Student: The target is a cupin from Thioflexithrix psekupsensis: MLLVKGNLFDTPSIPSASEHFEVLLQESGGQIERIISHHYASPPDFWYDSPQSEWVVLLRGQAALEFTDNTNTETILLNSGDYCRIAPRQRHRIAWTAENTLWLAVHFAESSPCD

The starting nanobody is: QVQLQESGGGLVQAGGSLRLSCAASGNVFIIRVMGWYRQAPGKERELVASINSLGKRLYADSVKGRFTISRDNAKNTVYLQMNSLKPEDTAVYYCAASRDPESFSNPGSEEAYDYWGQGTQVTVSS

Here is the predicted structure of the unmutated complex.
């Protein structure tokens, strides 16, 4: 029996103002990734948008996420242990992160091929 | 080692739609990020949308809600569906690809992308 064990807190060093993405698991039902953000903000005037729903937890550090729709923008502060759900097609961006911020993100496959 | 070929550009009236395609060929397995840039006359080339190997998508604020980037992995093709087109969207649209996954987080520099198509003209008349 081959067992695979890892530790999310064993992180590589990365440059300031950058992010590092690592896929930890990819299956037909979704993906799990580790994200490391070091004093990072999304590029000005850019937004993330994905057809997959996402659950993300901040394991270390601090961050602020901005969410937007056609009319409003909201900012949510996340501390260690905080999580949020990002709905499919929910536009969002990173307003800022602290140094050495560690995230775990789970992406779910689209639920139905119909419509 | 990677070639990008755009298609789908043309002339359209304001409010109309176009769908751009970018077919990648060659050693496509090294591509980690693909995106669409555009360059209007007299302006700098700017990122419109990008997609990474995880399927995350990034859009410029000027096109959010109107443009959708998507990918067909079986065909190694990336699409840009452009709806509700405005005269301000008139530009040459370029497909670009990068071997570096971190280019997704830092898309503002053209130097972040390794491979470029020849461009396709989109003209939106009023």
């Amino acid at each position: 029996m081959l067992l695979v064990k890892g530790n999310l807190f064993d992180t590589p060093s990365i440059p300031s103002a950058s992010e590092h993405f690592e896929v930890l698991l990819q299956e037909s039902g979704g993906q799990i990734e580790r994200i490391i953000s070091h004093h990072y903000a999304s590029p000005p005037d850019f937004w993330y948008d994905s057809p997959q729903s996402e659950w993300v937890v901040l394991l270390r550090g601090q961050a602020a996420l901005e969410f937007t729709d056609n009319t409003n923008t909201e900012t949510i502060l996340l501390n260690s242990g905080d999580y949020c759900r990002i709905a499919p097609r929910q536009r969002h961006r990173i307003a800022w992160t602290a140094e050495n911020t560690l995230w775990l993100a789970v992406h779910f496959a689209e639920s139905s091929p119909c419509d | 080692q990677v070639q990008l070929q755009e298609s789908g550009g043309g002339l359209v009236q304001a409010g109309g739609s176009l769908r751009l395609s970018c077919a990648a060929s060659g050693n496509v397995f090294i591509i980690r990020v693909m995106g669409w840039y555009r360059q209007a006359p007299g302006k700098e080339r700017e990122l419109v949308a990008s997609i990474n190997s995880l399927g995350k998508r990034l859009y410029a604020d000027s096109v959010k809600g109107r443009f959708t980037i998507s990918r067909d992995n079986a065909k190694n093709t990336v699409y840009l569906q452009m709806n509700s087109l405005k005269p301000e969207d008139t530009a040459v649209y370029y497909c670009a690809a990068s071997r570096d996954p971190e280019s997704f987080s830092n898309p503002g520099s053209e130097e972040a992308y390794d491979y470029w198509g020849q461009g396709t003209q989109v003209t939106v008349s009023s």

Tutor: All structures and binding outcomes here come from computation, not measurement.

Student: Numbering each chain sequentially, binder R57 forms a backbone hydrogen bond with target D49 and rests on P51. Binder S105 hydrogen-bonds to target E19 and Y40. What's the verdict on R57->T/S105->A?

Tutor: Unfavorable: weaker predicted binding, with no reliable pose. Alanine lacks serine's hydroxyl and threonine lacks arginine's reach, so either could be responsible.

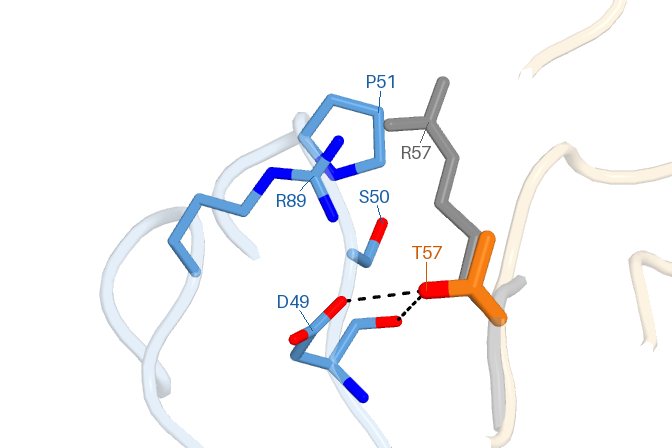
R57->T near target D49 and P51, with the old side chain gray, the new one orange and target residues blue. These views use one predicted model apiece and draw its polar contacts as dashes; only those that persist from model to model count as bonds in the text.

Student: Binder E102 hydrogen-bonds to target H20, beside S105's partner E19. Is binding enhanced by E102->Q/S105->V?

Tutor: No, it is predicted to be essentially unaltered, so the parent sequence stays. Q102 lies against target H20 and F21 and bonds to the F21 backbone. V105 keeps the backbone bond to Y40 and leans on E19 and F21, perhaps making up for the missing hydroxyl.

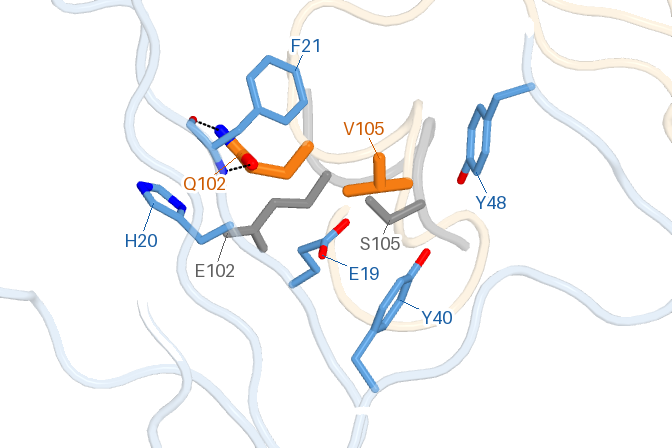
E102->Q/S105->V with target E19, H20, F21 and Y40.

Student: Binder F104 sits against target Y48, and S105 against Y40. Does F104->Y/S105->G favor or disfavor binding?

Tutor: It strongly disfavors predicted binding, and no clear pose emerges. The tyrosine hydroxyl may not fit, or glycine may loosen CDR3.

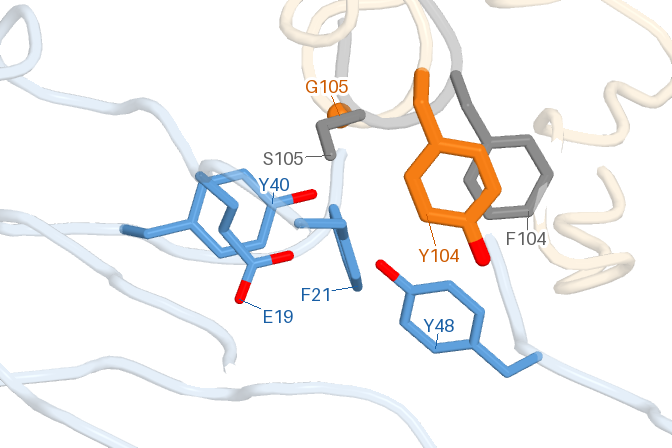
F104->Y/S105->G with target E19, Y40 and Y48.

Student: Binder L54 touches target V23 and bonds through its backbone to Q31, G55 grazes S50, and E102 bonds to H20. Would L54->R/G55->L/E102->D bind weaker or stronger than the parent sequence?

Tutor: Weaker, by prediction. R54 forms a salt bridge with target E33 and a hydrogen bond with H107, L55 reaches P51, and D102 bonds to H20 and the F21 backbone. But binder K56 trades target E33 for E54, and binder R57 and Y59 lose packing, so rearranging CDR2 may cost more than it gains.

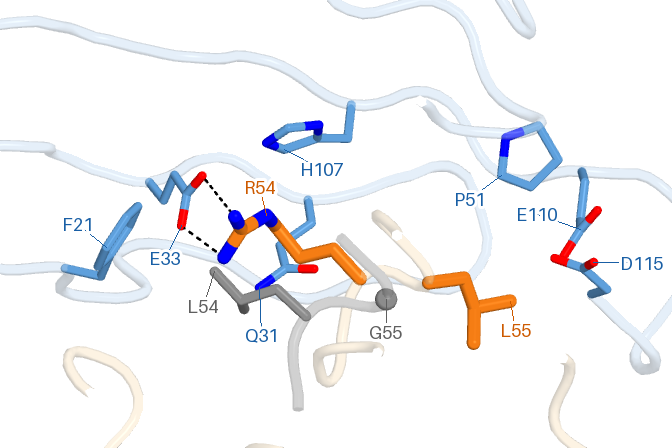
L54->R/G55->L with target Q31, E33, P51 and H107.

Student: Binder L54 contacts target V23, L58 lies across F46, W47 and Y48, and F104 also meets Y48. What's L54->F/L58->F/F104->R likely to do?

Tutor: Likely diminish binding greatly; the prediction finds no dependable pose. The added rings may crowd CDR2, or arginine may be a poor partner for Y48.

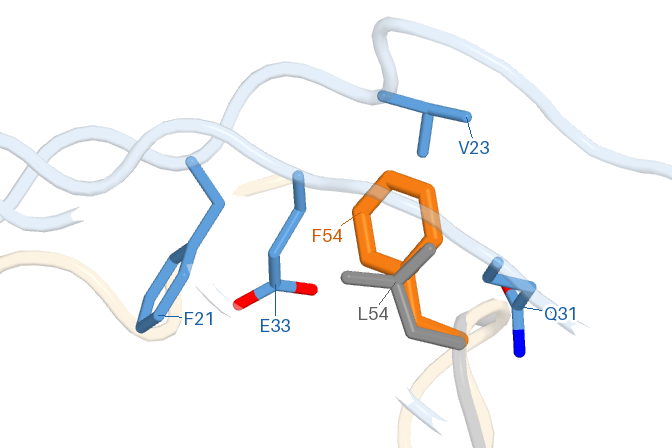
L54->F, laid onto the earlier pose, with target V23, Q31 and E33.

Student: Binder N106 brushes target A17 and Y40, and P107 rests on P43. Does N106->H/P107->L strengthen binding?

Tutor: No, predicted binding gets much weaker and the placement is uncertain. Proline may hold the loop's shape, though histidine could also be the problem.

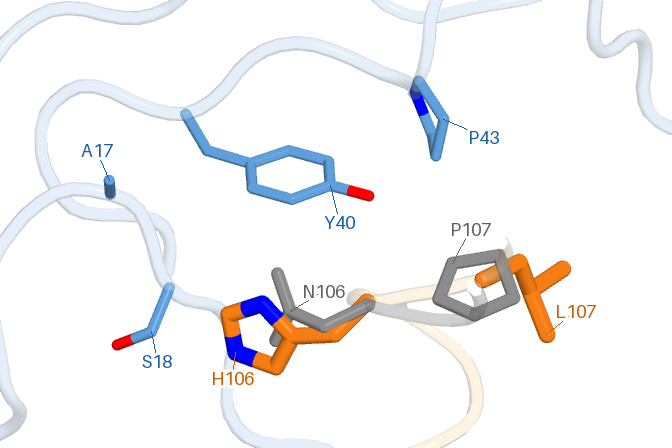
N106->H/P107->L with target A17, Y40 and P43.

Student: Binder L58 covers target F46, W47 and Y48, E102 bonds to H20, and G108 has no steady partner. What's the verdict on L58->A/E102->D/G108->F?

Tutor: Favorable: much stronger predicted binding, and this becomes the parent sequence. A58 still touches target F46 and Y48, D102 bonds to H20 and the F21 backbone, and F108 settles on P43. Ring-against-proline packing is a plausible gain, but D102 also appears in a weaker mutant and no mutation is isolated.

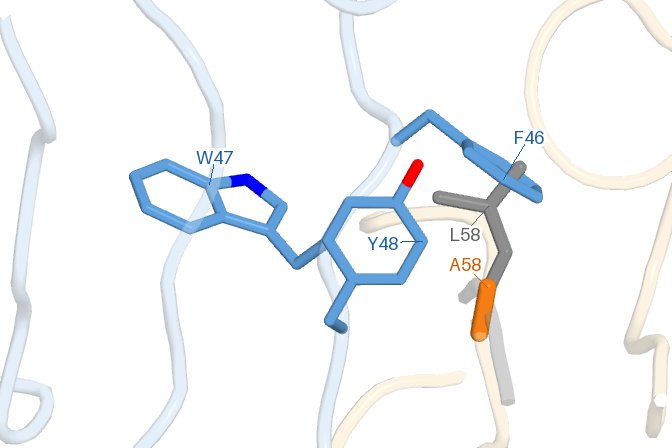
L58->A with target F46, W47 and Y48.

Student: Binder S53 skims target Q26, Y59 pairs backbones with W47 and touches D49, and D102 holds H20 and F21. Is binding enhanced by S53->T/Y59->K/D102->P?

Tutor: No, it is predicted to be sharply diminished, without a trustworthy pose. Proline cannot reproduce aspartate's hydrogen bonds, and lysine may support the strand pairing less well than tyrosine.

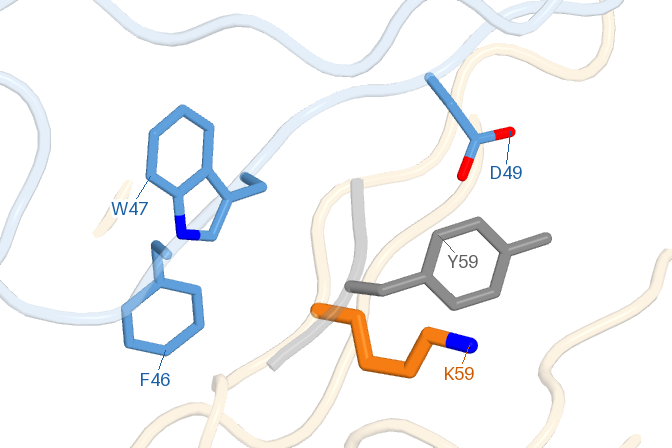
Y59->K with target F46, W47 and D49.

Student: Binder L54 now nestles among target V23, Q26, Q31 and E33. Binder K56 touches target Y48 and forms a salt bridge with target E54. Does L54->I/K56->E favor or disfavor binding?

Tutor: It heavily disfavors predicted binding, leaving the pose unresolved. I suspect the charge reversal, since glutamate would face an acidic patch.

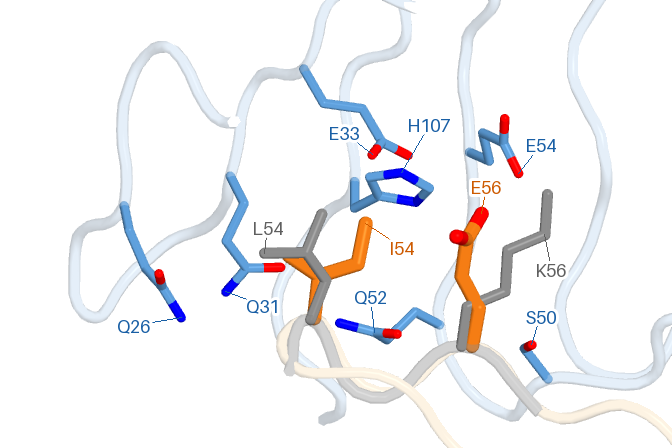
L54->I/K56->E, laid onto the earlier pose, with target Q31, E33 and E54.

Student: Binder P101 just reaches target F21, while S105 bonds to E19 and Y40. Would P101->L/S105->D bind weaker or stronger?

Tutor: Far weaker, according to the prediction. L101 lies against target F21, but D105 puts a negative charge beside E19. Repulsion is a likely cost, and would explain why neutral valine is tolerated there.

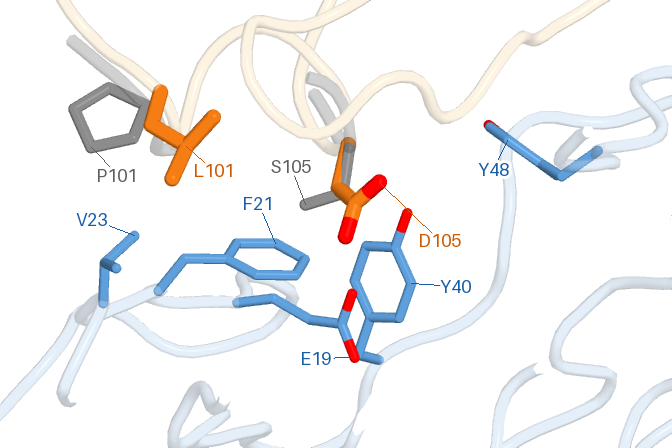
P101->L/S105->D with target E19, F21 and Y40.

Student: Binder L54 touches target V23, Q26, Q31 and E33, and A58 touches F46 and Y48. What's L54->Q/A58->K likely to do?

Tutor: Likely diminish binding severely, with no convincing modelled pose. Both swap a nonpolar side chain for a polar one, which may be costly to bury.

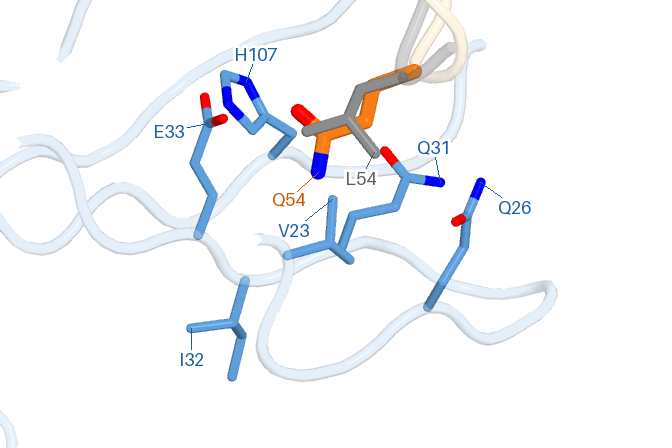
L54->Q, laid onto the earlier pose, with target V23, Q26, Q31 and E33.

Student: Binder K56, A58 and F104 all contact target Y48, and K56 also pairs with target E54. Does K56->L/A58->V/F104->Y strengthen binding?

Tutor: No, computed binding gets much weaker, and the binder has no settled position. Leucine cannot make the salt bridge, and Y104 appears in another poor mutant, so both are suspects.

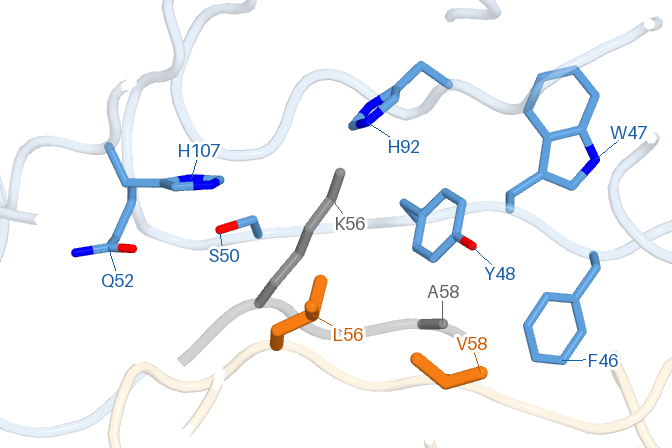
K56->L/A58->V with target F46, Y48 and H92.

Student: Binder V28 in CDR1 has no steady contact, while L54 meets target V23, Q26, Q31 and E33. What's the verdict on V28->T/L54->I?

Tutor: Favorable: stronger predicted binding, so both enter the parent sequence. T28 stays off the target, while I54 exchanges target Q26 for H107. The branched side chain may fit better, though it isn't tested alone. This also points to K56->E as the trouble in the earlier I54 mutant.

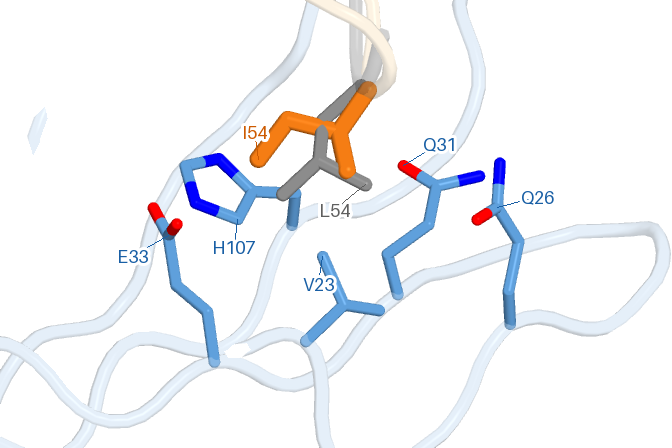
L54->I with target V23, Q31, E33 and H107.

Student: Neither binder N52 nor Y113 steadily touches the target. Is binding enhanced by N52->R/Y113->W?

Tutor: Yes, predicted binding is enhanced, and both are carried forward. R52 lies along target F21 and forms a salt bridge with E33, while binder I54 lets go of V23 and E33. W113 makes no lasting contact, so arginine's charge and reach are the likelier explanation.

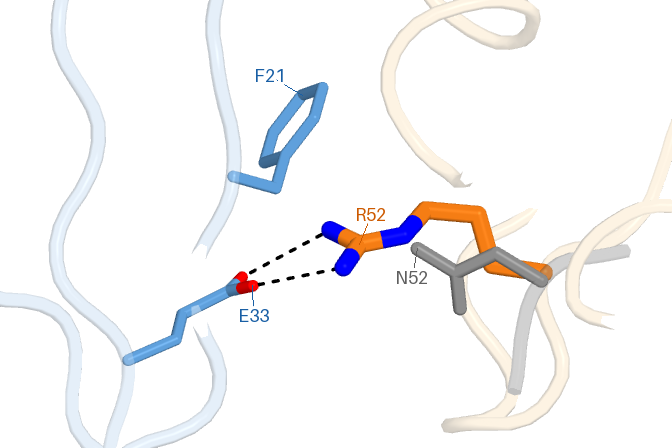
N52->R with target F21 and E33.

Student: Binder R52 engages target F21 and E33, A58 touches Y48, and F108 covers P43 and F46. Does R52->N/A58->I/F108->V favor or disfavor binding?

Tutor: It does neither in the prediction, so the parent sequence stays. N52 loses arginine's contacts, but binder K56 switches to target E33, I58 spans F46, W47 and Y48, and V108 keeps P43 and F46. These shifts may offset one another.

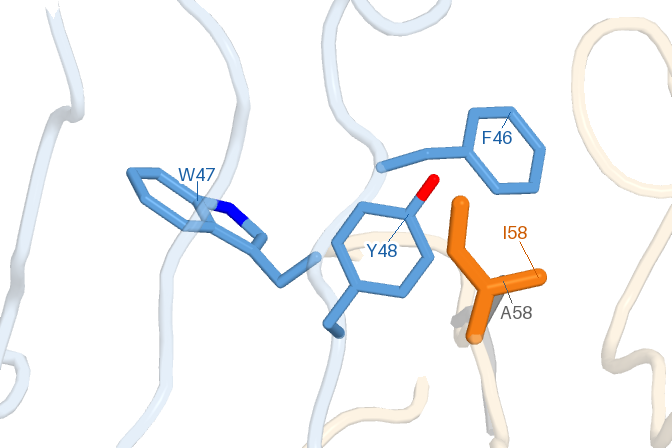
A58->I with target F46, W47 and Y48.

Student: Binder P101 now rests on target F21, and F104 on Y48. Would P101->N/F104->I bind weaker or stronger?

Tutor: Much weaker is the prediction. N101 makes a backbone bond to target H20, and I104 moves to I14 and P15. Binder D102 loses its bond to F21 and S105 its bond to E19, suggesting that CDR3 slips out of place.

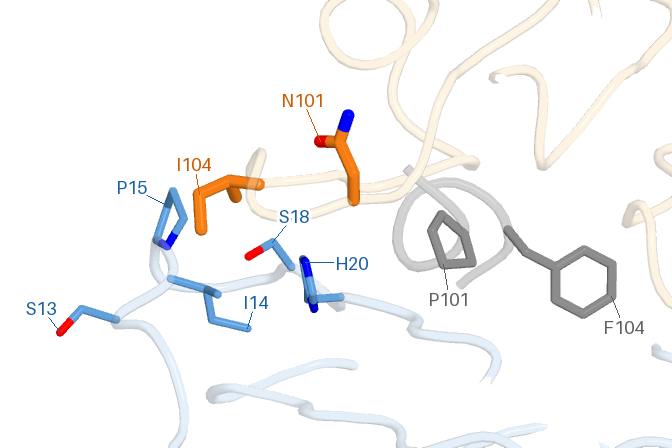
P101->N/F104->I with target I14, P15 and H20, the old binder laid onto the new pose.

Student: Binder R52 pairs with target E33, P101 touches F21, and F104 touches Y48. What's R52->N/P101->F/F104->G likely to do?

Tutor: Likely diminish binding greatly, and the modelled pose shifts. N52 and G104 have no steady partners, F101 only grazes target E19, and binder S105 comes away from E19 and F21. Because N52 is tolerated in another mutant, the CDR3 mutations are the likelier cause.

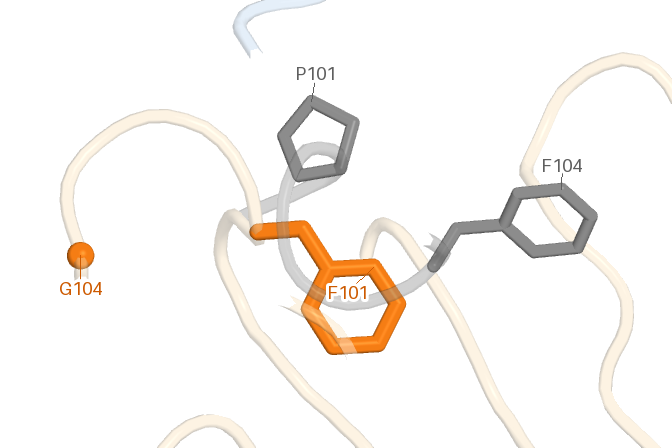
P101->F/F104->G, the old binder laid onto the new pose, with no target residue close enough to draw.

Student: Which design comes out best?

Tutor: The one carrying V28->T/N52->R/L54->I/L58->A/E102->D/G108->F/Y113->W. It has a confident modelled interface and is predicted to bind far better than the start: QVQLQESGGGLVQAGGSLRLSCAASGNTFIIRVMGWYRQAPGKERELVASIRSIGKRAYADSVKGRFTISRDNAKNTVYLQMNSLKPEDTAVYYCAASRDPDSFSNPFSEEAWDYWGQGTQVTVSS

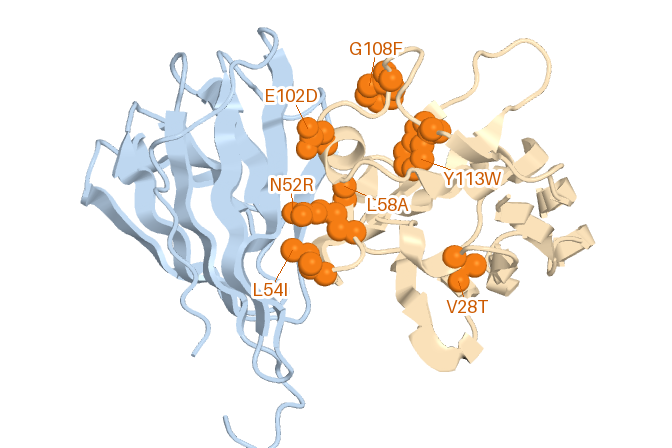
The final complex, target pale blue and binder pale orange, with side chains that differ from the start as orange spheres.

Student: What does this target want from a binder?

Tutor: The predictions favor backbone pairing of binder R57, Y59 and D61 with target D49, W47 and D45. Nearby, they favor positive charge, binder R52 and K56, facing target E33 and E54. Binder position 54 suits isoleucine against target Q31 and H107, and position 58 accepts alanine or isoleucine by target Y48.

In CDR3, they favor P101 on target F21, D102 bonding to H20 and the F21 backbone, F104 on Y48, and a small neutral residue at 105 beside E19. Binder P107 and a hydrophobic residue at 108 cover target P43.

They argue against acids at binder 56 or 105, polar residues at 54, and replacing F104 or the CDR3 prolines. Every mutant combines mutations, so each preference is an inference.